# Reading a nanobody interface with HPr, substitution by substitution

The starting design is a nanobody (VHH) modelled against two helices and adjoining loops of the phosphocarrier protein HPr. All structures and effects described here are computed, and none comes from a binding measurement.

Target sequence: MVEKNITIANPSGLHTRPAKRIVDVARAFASEITFIKEGRDGSAKNLLKLMKLGITLGNTITVRCEGEDESAALESISAALASLSE

Starting nanobody: EVQLVESGGGLVQAGGSLRLSCAASGFTSSKLISYWYRQAPGKEREWVAAINPVGRTNYADSVKGRFTISRDNSKNTVYLQMNSLKPEDTAVYYCNVLEILPSGTLDPYWGQGTQVTVSS

Computed backbone of the complex, before any changes:
Amino acid sequence: MVEKNITIANPSGLHTRPAKRIVDVARAFASEITFIKEGRDGSAKNLLKLMKLGITLGNTITVRCEGEDESAALESISAALASLSE
Amino acid sequence: EVQLVESGGGLVQAGGSLRLSCAASGFTSSKLISYWYRQAPGKEREWVAAINPVGRTNYADSVKGRFTISRDNSKNTVYLQMNSLKPEDTAVYYCNVLEILPSGTLDPYWGQGTQVTVSS
Repeated sequence: MVEKNITIANPSGLHTRPAKRIVDVARAFASEITFIKEGRDGSAKNLLKLMKLGITLGNTITVRCEGEDESAALESISAALASLSE
Repeated sequence: EVQLVESGGGLVQAGGSLRLSCAASGFTSSKLISYWYRQAPGKEREWVAAINPVGRTNYADSVKGRFTISRDNSKNTVYLQMNSLKPEDTAVYYCNVLEILPSGTLDPYWGQGTQVTVSS
């Protein structure tokens, strides 16, 4: 199990288009990928659950990855979040 | 400069097979997530298959068991082996690569697409 705290820097946060990109990245990995915000969590592989977390600009979330490719998953999700522009 | 060139599309009868190739050049990182997407006329582009930096694969339910994504790192080429093709597989197929940079950012690249037509 690996995890990292990430502060959301894109203007729109995880609305539909950014969230879909994150889901597509997450689905490339076998590991469980969980976003955690203020005691609530959701799978990064489920668009609806991810959007229900209400993640907006300036929020800090925990990204938790657990499985056979957990380190590559955390690296890739971190890079995807850092590269959101809208 | 990054370039992606798809090939291998064409016309095939239902039940047949095709292998698509996506030849890549110009990446500065070996950490690539590679995808095949497809878009049928009048429909939204849909995800088909992925292969991640450690070689794990995943597939859309509609193609699972029929399609296989693979990567040959020595040729910088990603493949999609398509077996048991159906008319509903008719679409333009796109290669998409996400490059994970040492800076900790991610750059997306798209190919031009290759047409696959499956006749009944």

Residues are numbered sequentially along each chain, without an antibody numbering scheme. Along the first target helix, binder Y35 and Y37 hydrogen-bond to target D24, and binder L98 rests against target R21. Binder I33, N52 and P53 gather around target F29, just beyond that helix. Along the other helix, binder K31 pairs with target E75, while CDR3 residues I100 and L106 cover the target from E75 to S83.

Each candidate is built from, and compared with, the best design so far, called the template. All substitutions are in the binder.

## 1. V54→L and L106→A

For the variant with V54→L and L106→A, predicted affinity falls relative to the template. In CDR2, L54 fits more closely against target D69 and A72 than valine does. In CDR3, however, A106 gives up leucine's packing on target A79 and A80 and its backbone hydrogen bond to target S83. Uncovering that nonpolar patch plausibly outweighs the gains, though neither change is tested alone.

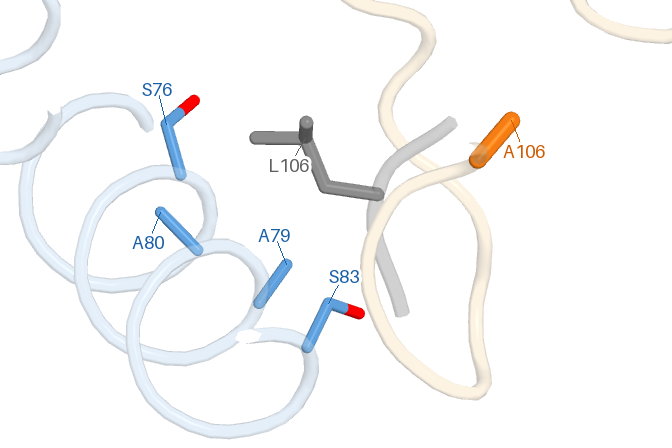
L106→A near target S76, A79, A80 and S83, with the old side chain gray, the new one orange and target residues blue. Each close-up shows one of several predicted models, with close polar atoms joined by dashes; the description keeps to bonds found in a majority of the models.

## 2. I33→F, R56→Q and L98→P

With I33→F, R56→Q and L98→P, the modelled interaction is greatly weakened. In the template, I33 in CDR1 touches target F29, R56 in CDR2 forms a salt bridge with target E68, and L98 in CDR3 meets target R21. The candidate cannot be placed reliably, so its contacts are unknown. Proline, which restricts the backbone and cannot donate a hydrogen bond, is one suspect.

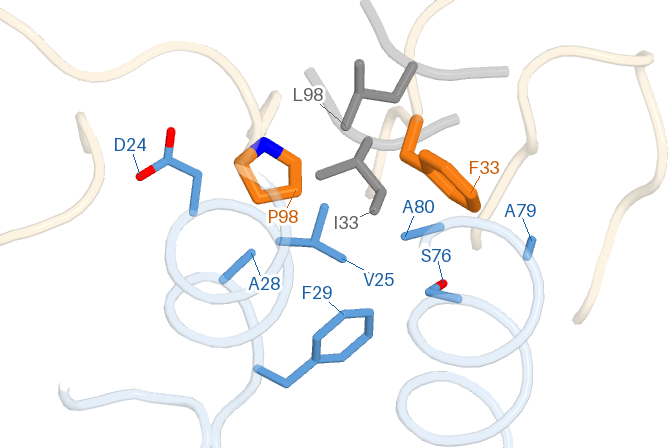
I33→F and L98→P, with target residues including V25, A28 and F29.

## 3. N52→A

When N52→A is introduced, the predicted complex is far weaker. This CDR2 asparagine lies against target A28 and F29 and hydrogen-bonds to the A28 backbone and to target D69. With alanine, no dependable binding arrangement emerges. Because this is a lone substitution, we can infer that the amide matters, probably by fastening CDR2 to separate stretches of the target.

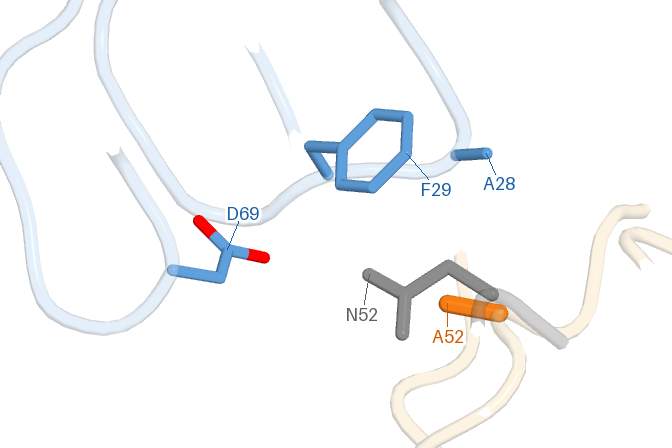
N52→A beside target A28, F29 and D69.

## 4. N58→G, N96→A and L98→K

For the combination of N58→G, N96→A and L98→K, computed affinity drops steeply. The template's N58, in CDR2, bonds to the backbone of target R27, while N96 and L98 in CDR3 sit by target R21. Lysine near that arginine could be repelled, but the candidate's placement is too uncertain to confirm this.

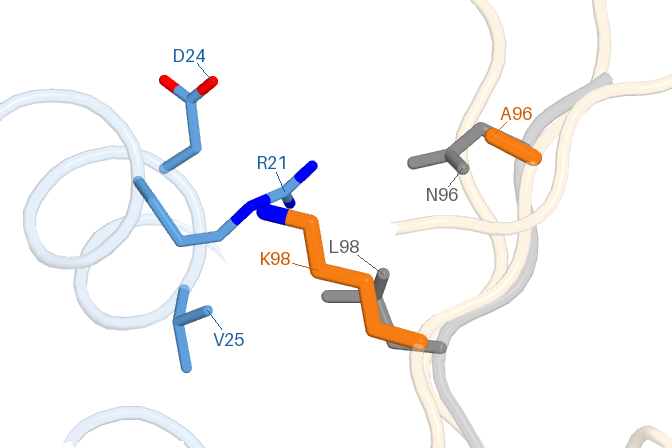
L98→K and N96→A, overlaid on the template's pose, with target R21, D24 and V25.

## 5. I100→N

In the I100→N variant, the predicted interaction is much weakened. Isoleucine in CDR3 fits against target E75, S76 and A79, whereas asparagine only grazes them. The two side chains are of similar length, which suggests that this helix face rewards nonpolar surface. A new contact between binder L106 and target V25 does not compensate.

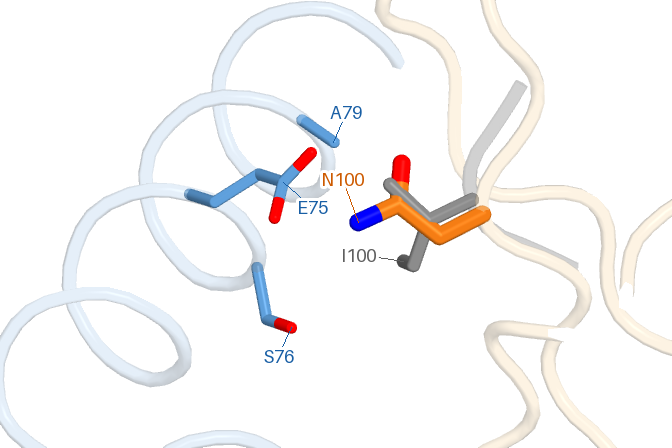
I100→N next to target E75, S76 and A79.

## 6. I33→V, T105→N and L106→F

Introducing I33→V, T105→N and L106→F gives a far weaker modelled complex. Valine shortens the side chain that meets target F29, asparagine replaces a peripheral CDR3 threonine, and phenylalanine puts a rigid ring where leucine covers target A79 and A80. Poor shape matching is possible, but there is no trustworthy structure from which to assign blame.

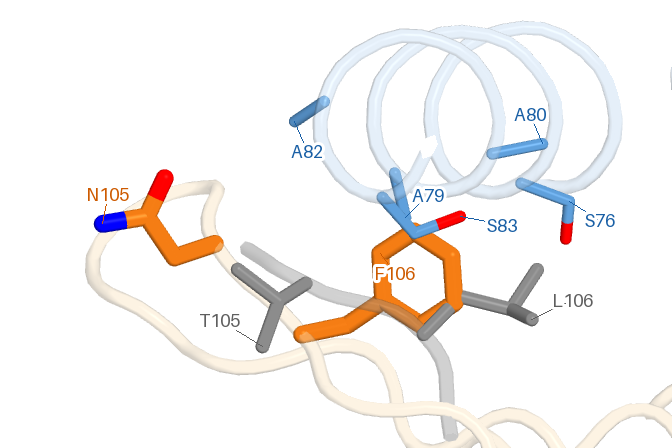
L106→F and T105→N, with target S76, A79, A80, A82 and S83.

## 7. N58→S and L106→I

With N58→S and L106→I, expected affinity falls sharply. S58 keeps the hydrogen bond to the target R27 backbone. I106 still covers target A79 and A80 but loses the backbone bond to target S83. Farther away, binder N52 loses its bond to target A28, and binder L98 and I100 ease off target R21 and E75, respectively. Even conservative changes, it seems, can disturb the fit across an interface.

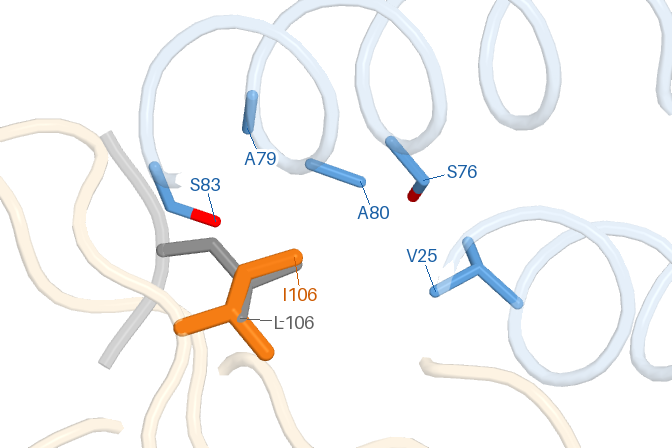
L106→I among target V25, S76, A79, A80 and S83.

## 8. N58→H and G104→Y

In the variant carrying N58→H and G104→Y, the computed interaction is severely weakened. Both add rings: one where N58 bonds to target R27, the other where G104 in CDR3 skims target S78, A79 and A82. Crowding or lost loop flexibility could be responsible, but the model offers no convincing placement to inspect.

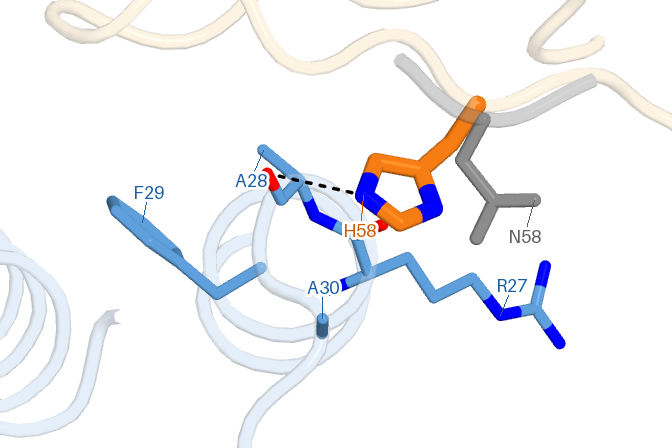
N58→H near target R27, A28, F29 and A30.

## 9. P108→D

When P108→D is introduced, the predicted complex is tighter. Proline at this CDR3 position makes no lasting target contact, while aspartate forms a salt bridge with target R21. Binder Y37 and N96 also gain hydrogen bonds to that arginine, and binder L106 settles against target S83. The negative charge appears to hold the arginine where other polar groups can reach it. This candidate becomes the template.

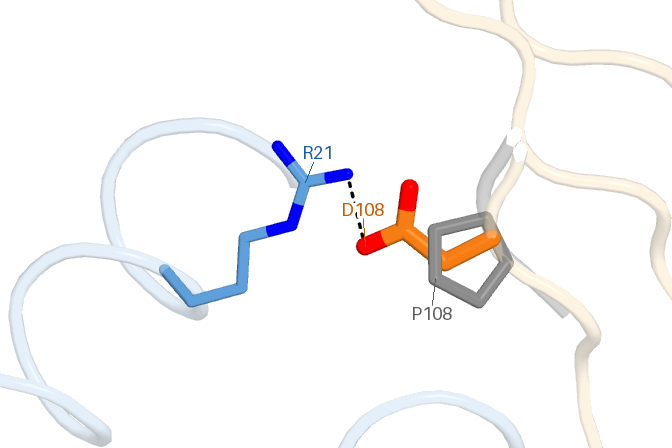
P108→D with target R21.

## 10. N96→Y and L98→W

For the variant with N96→Y and L98→W, modelled affinity falls far below the template's. W98 reaches target V25 as well as R21, but Y96 loses asparagine's hydrogen bond to target R21. Binder Y37 loses its bond to that arginine too, and binder I100 leaves target A79. The large aromatics probably crowd the polar network at the base of CDR3.

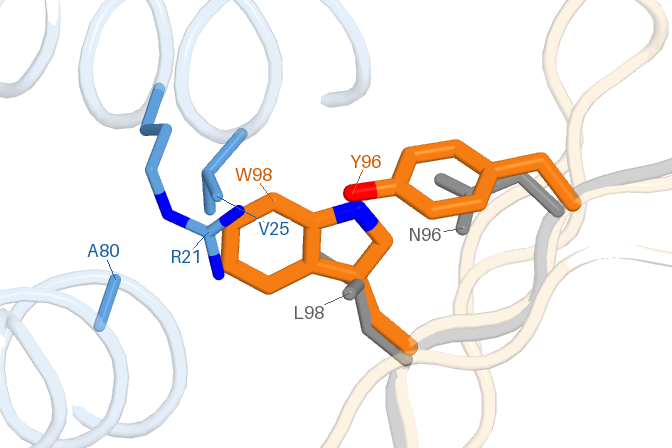
L98→W and N96→Y, with target R21, V25 and A80.

## 11. L32→Q and N58→E

With L32→Q and N58→E, the predicted interaction is essentially preserved. Position 32 in CDR1 has no consistent target contact with either residue. E58 gives up the hydrogen bond to the target R27 backbone and merely brushes that residue, suggesting that the bond is dispensable. The template is unchanged.

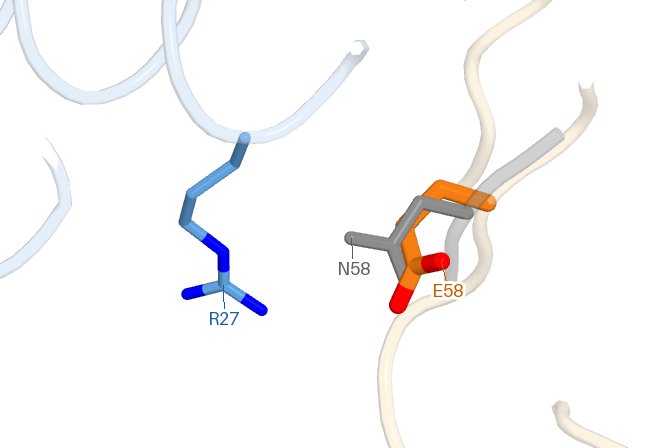
N58→E beside target R27.

## 12. I33→Q

Introducing I33→Q makes the computed complex weaker. Glutamine keeps the contact with target F29, adds packing on target A28, and hydrogen-bonds to target S76 and the V25 backbone. Yet binder Y37 loses its bonds to target R21 and D24, and binder N96 loses its own to R21. The local gains apparently cost more elsewhere than they return.

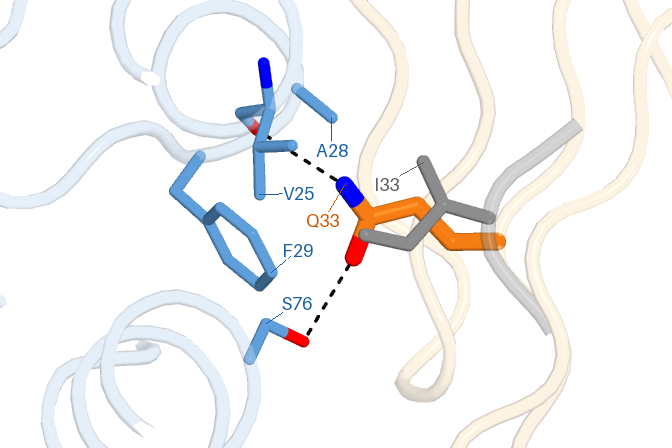
I33→Q among target V25, A28, F29 and S76.

## 13. P53→F, N58→E and E99→D

For the variant with P53→F, N58→E and E99→D, predicted affinity rises. In CDR2, proline's contact with target F29 gives way to phenylalanine's with target A72. E58 lightly touches target R27, and position 99 in CDR3 remains without a stable partner. The gain comes despite the loss of binder N52's bond to target D69 and binder R56's salt bridge to target E68. The aromatic packing is a plausible cause, but no candidate isolates it. All three substitutions enter the template.

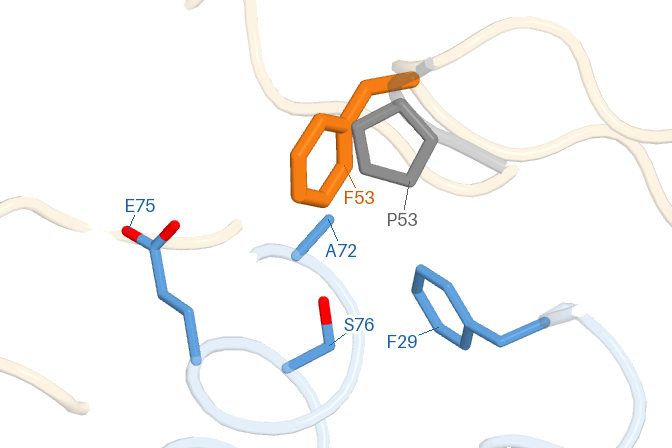
P53→F with target F29, A72, E75 and S76.

## 14. R56→N

In the R56→N variant, the modelled interaction is about as strong as before. The template's arginine now lies against target F29 and A30, whereas asparagine hydrogen-bonds to target E68 and D69. Binder N52 also recovers its bond to D69. This looks like an even exchange of packing for polar contacts, and the template keeps arginine.

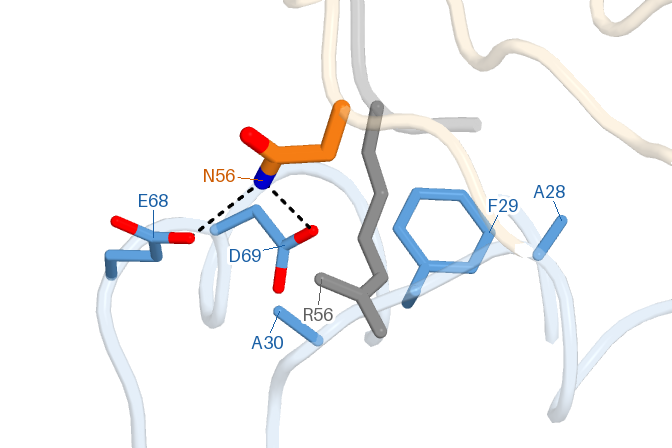
R56→N near target F29, A30, E68 and D69.

## 15. K31→E, I100→L and T105→S

When K31→E, I100→L and T105→S are introduced, the predicted complex is much weaker. In CDR1, E31 replaces a salt bridge to target E75 with a close approach of negative charges. L100 retains contact with target E75 but loses S76 and A79, while S105 stays peripheral. Repulsion and poorer packing may both contribute.

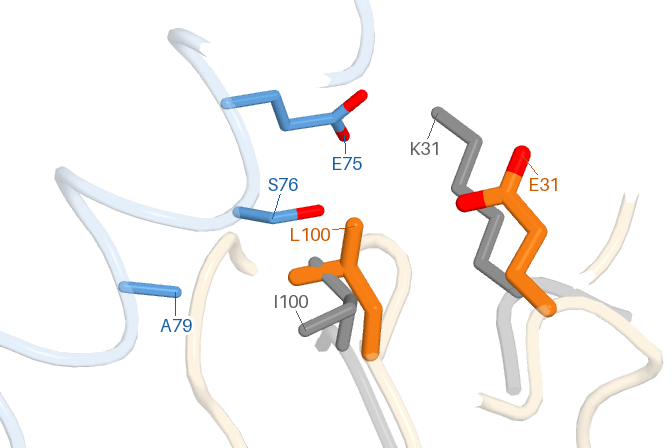
I100→L and K31→E, with target E75, S76 and A79.

## 16. Y35→E, T105→S and L106→T

With Y35→E, T105→S and L106→T, computed affinity falls. The nanobody also sits differently. In CDR1, E35 trades tyrosine's contacts with target D24 for salt bridges to target R17 and R21. T106 meets target S76 and A79, leaving A80 and S83, and S105 just reaches target E75. The new charge pairs seem insufficient to repay the loss of the original fit.

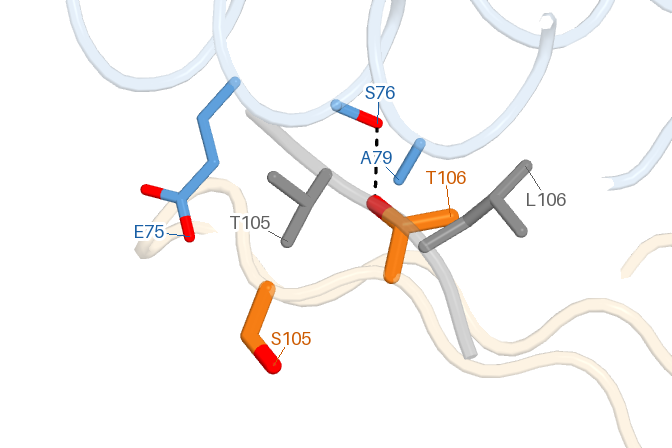
L106→T and T105→S near target E75, S76 and A79, with the old binder overlaid on the new pose.

## 17. G104→M

In the G104→M variant, the predicted interaction is weakened. Methionine extends glycine's glancing contacts to target K4 and E75 without packing firmly anywhere, and binder R56 swaps target A30 for a salt bridge to target E68. These contacts do not explain the loss. Since the candidate with tyrosine here also suffers, CDR3 may need glycine's backbone freedom.

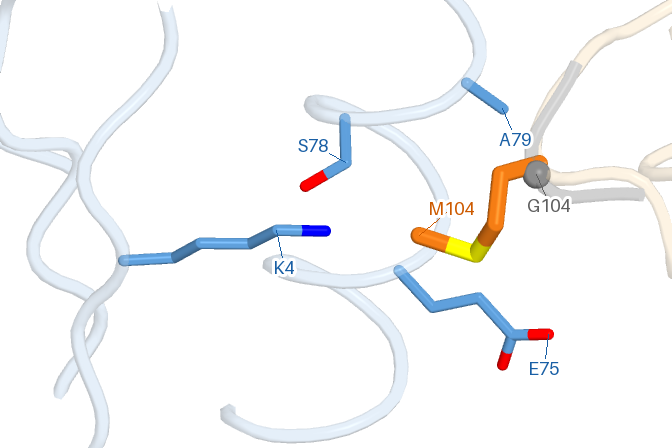
G104→M with target K4, E75, S78 and A79.

## 18. Y35→I and R56→N

When Y35→I and R56→N are introduced, the modelled complex is tighter. I35 largely withdraws from target D24, and binder framework residue W47 takes over the hydrogen bond to its backbone. N56 leaves target F29 and A30 to bond with target E68 and D69, binder N52 regains its bond to D69, and binder V54 closes on target A72. Since R56→N alone is neutral on this template, Y35→I appears to make the difference, by itself or in partnership. Both are kept.

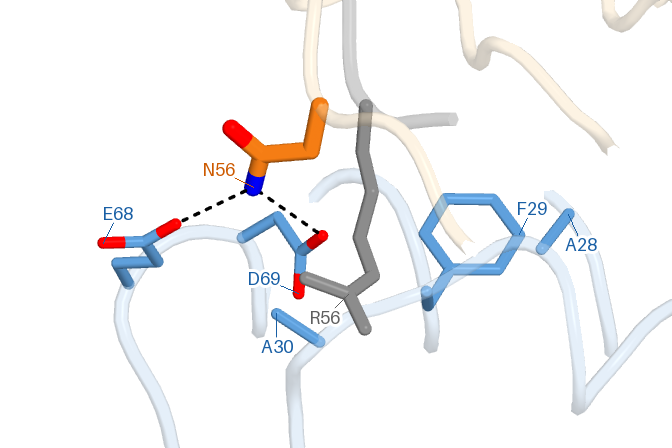
R56→N among target A28, F29, A30, E68 and D69.

## What HPr asks of a binder

Candidate 18 is the best design overall, with far stronger predicted binding than the start and a confidently modelled interface. It carries Y35→I, P53→F, R56→N, N58→E, E99→D and P108→D.

Final nanobody: EVQLVESGGGLVQAGGSLRLSCAASGFTSSKLISIWYRQAPGKEREWVAAINFVGNTEYADSVKGRFTISRDNSKNTVYLQMNSLKPEDTAVYYCNVLDILPSGTLDDYWGQGTQVTVSS

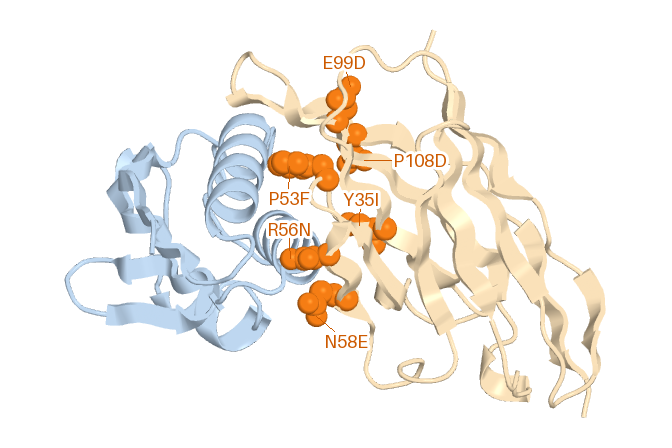
The whole final complex, with the target pale blue, the binder pale orange and side chains that differ from the start as orange spheres.

The predictions favor polar partners around target R21: an acidic residue at binder position 108, supported by Y37 and N96, with L98 packed alongside. On the target helix from E75 to S83, they favor a positive charge at binder position 31 and the particular aliphatic shapes of I100 and L106. Around target F29, E68, D69 and A72, they favor the amide of binder N52, flanked by nonpolar I33, F53 and V54. Binder position 56 accepts arginine or asparagine, 58 tolerates glutamate, and isoleucine suits 35 in the company of N56.

The same predictions argue against removing binder N52's amide, placing polar residues at 33 or 100, or enlarging G104. Less directly, because the substitutions come in groups, they discourage replacing binder L106, putting bulky aromatics at 96 and 98, and setting like charges against target R21 or E75.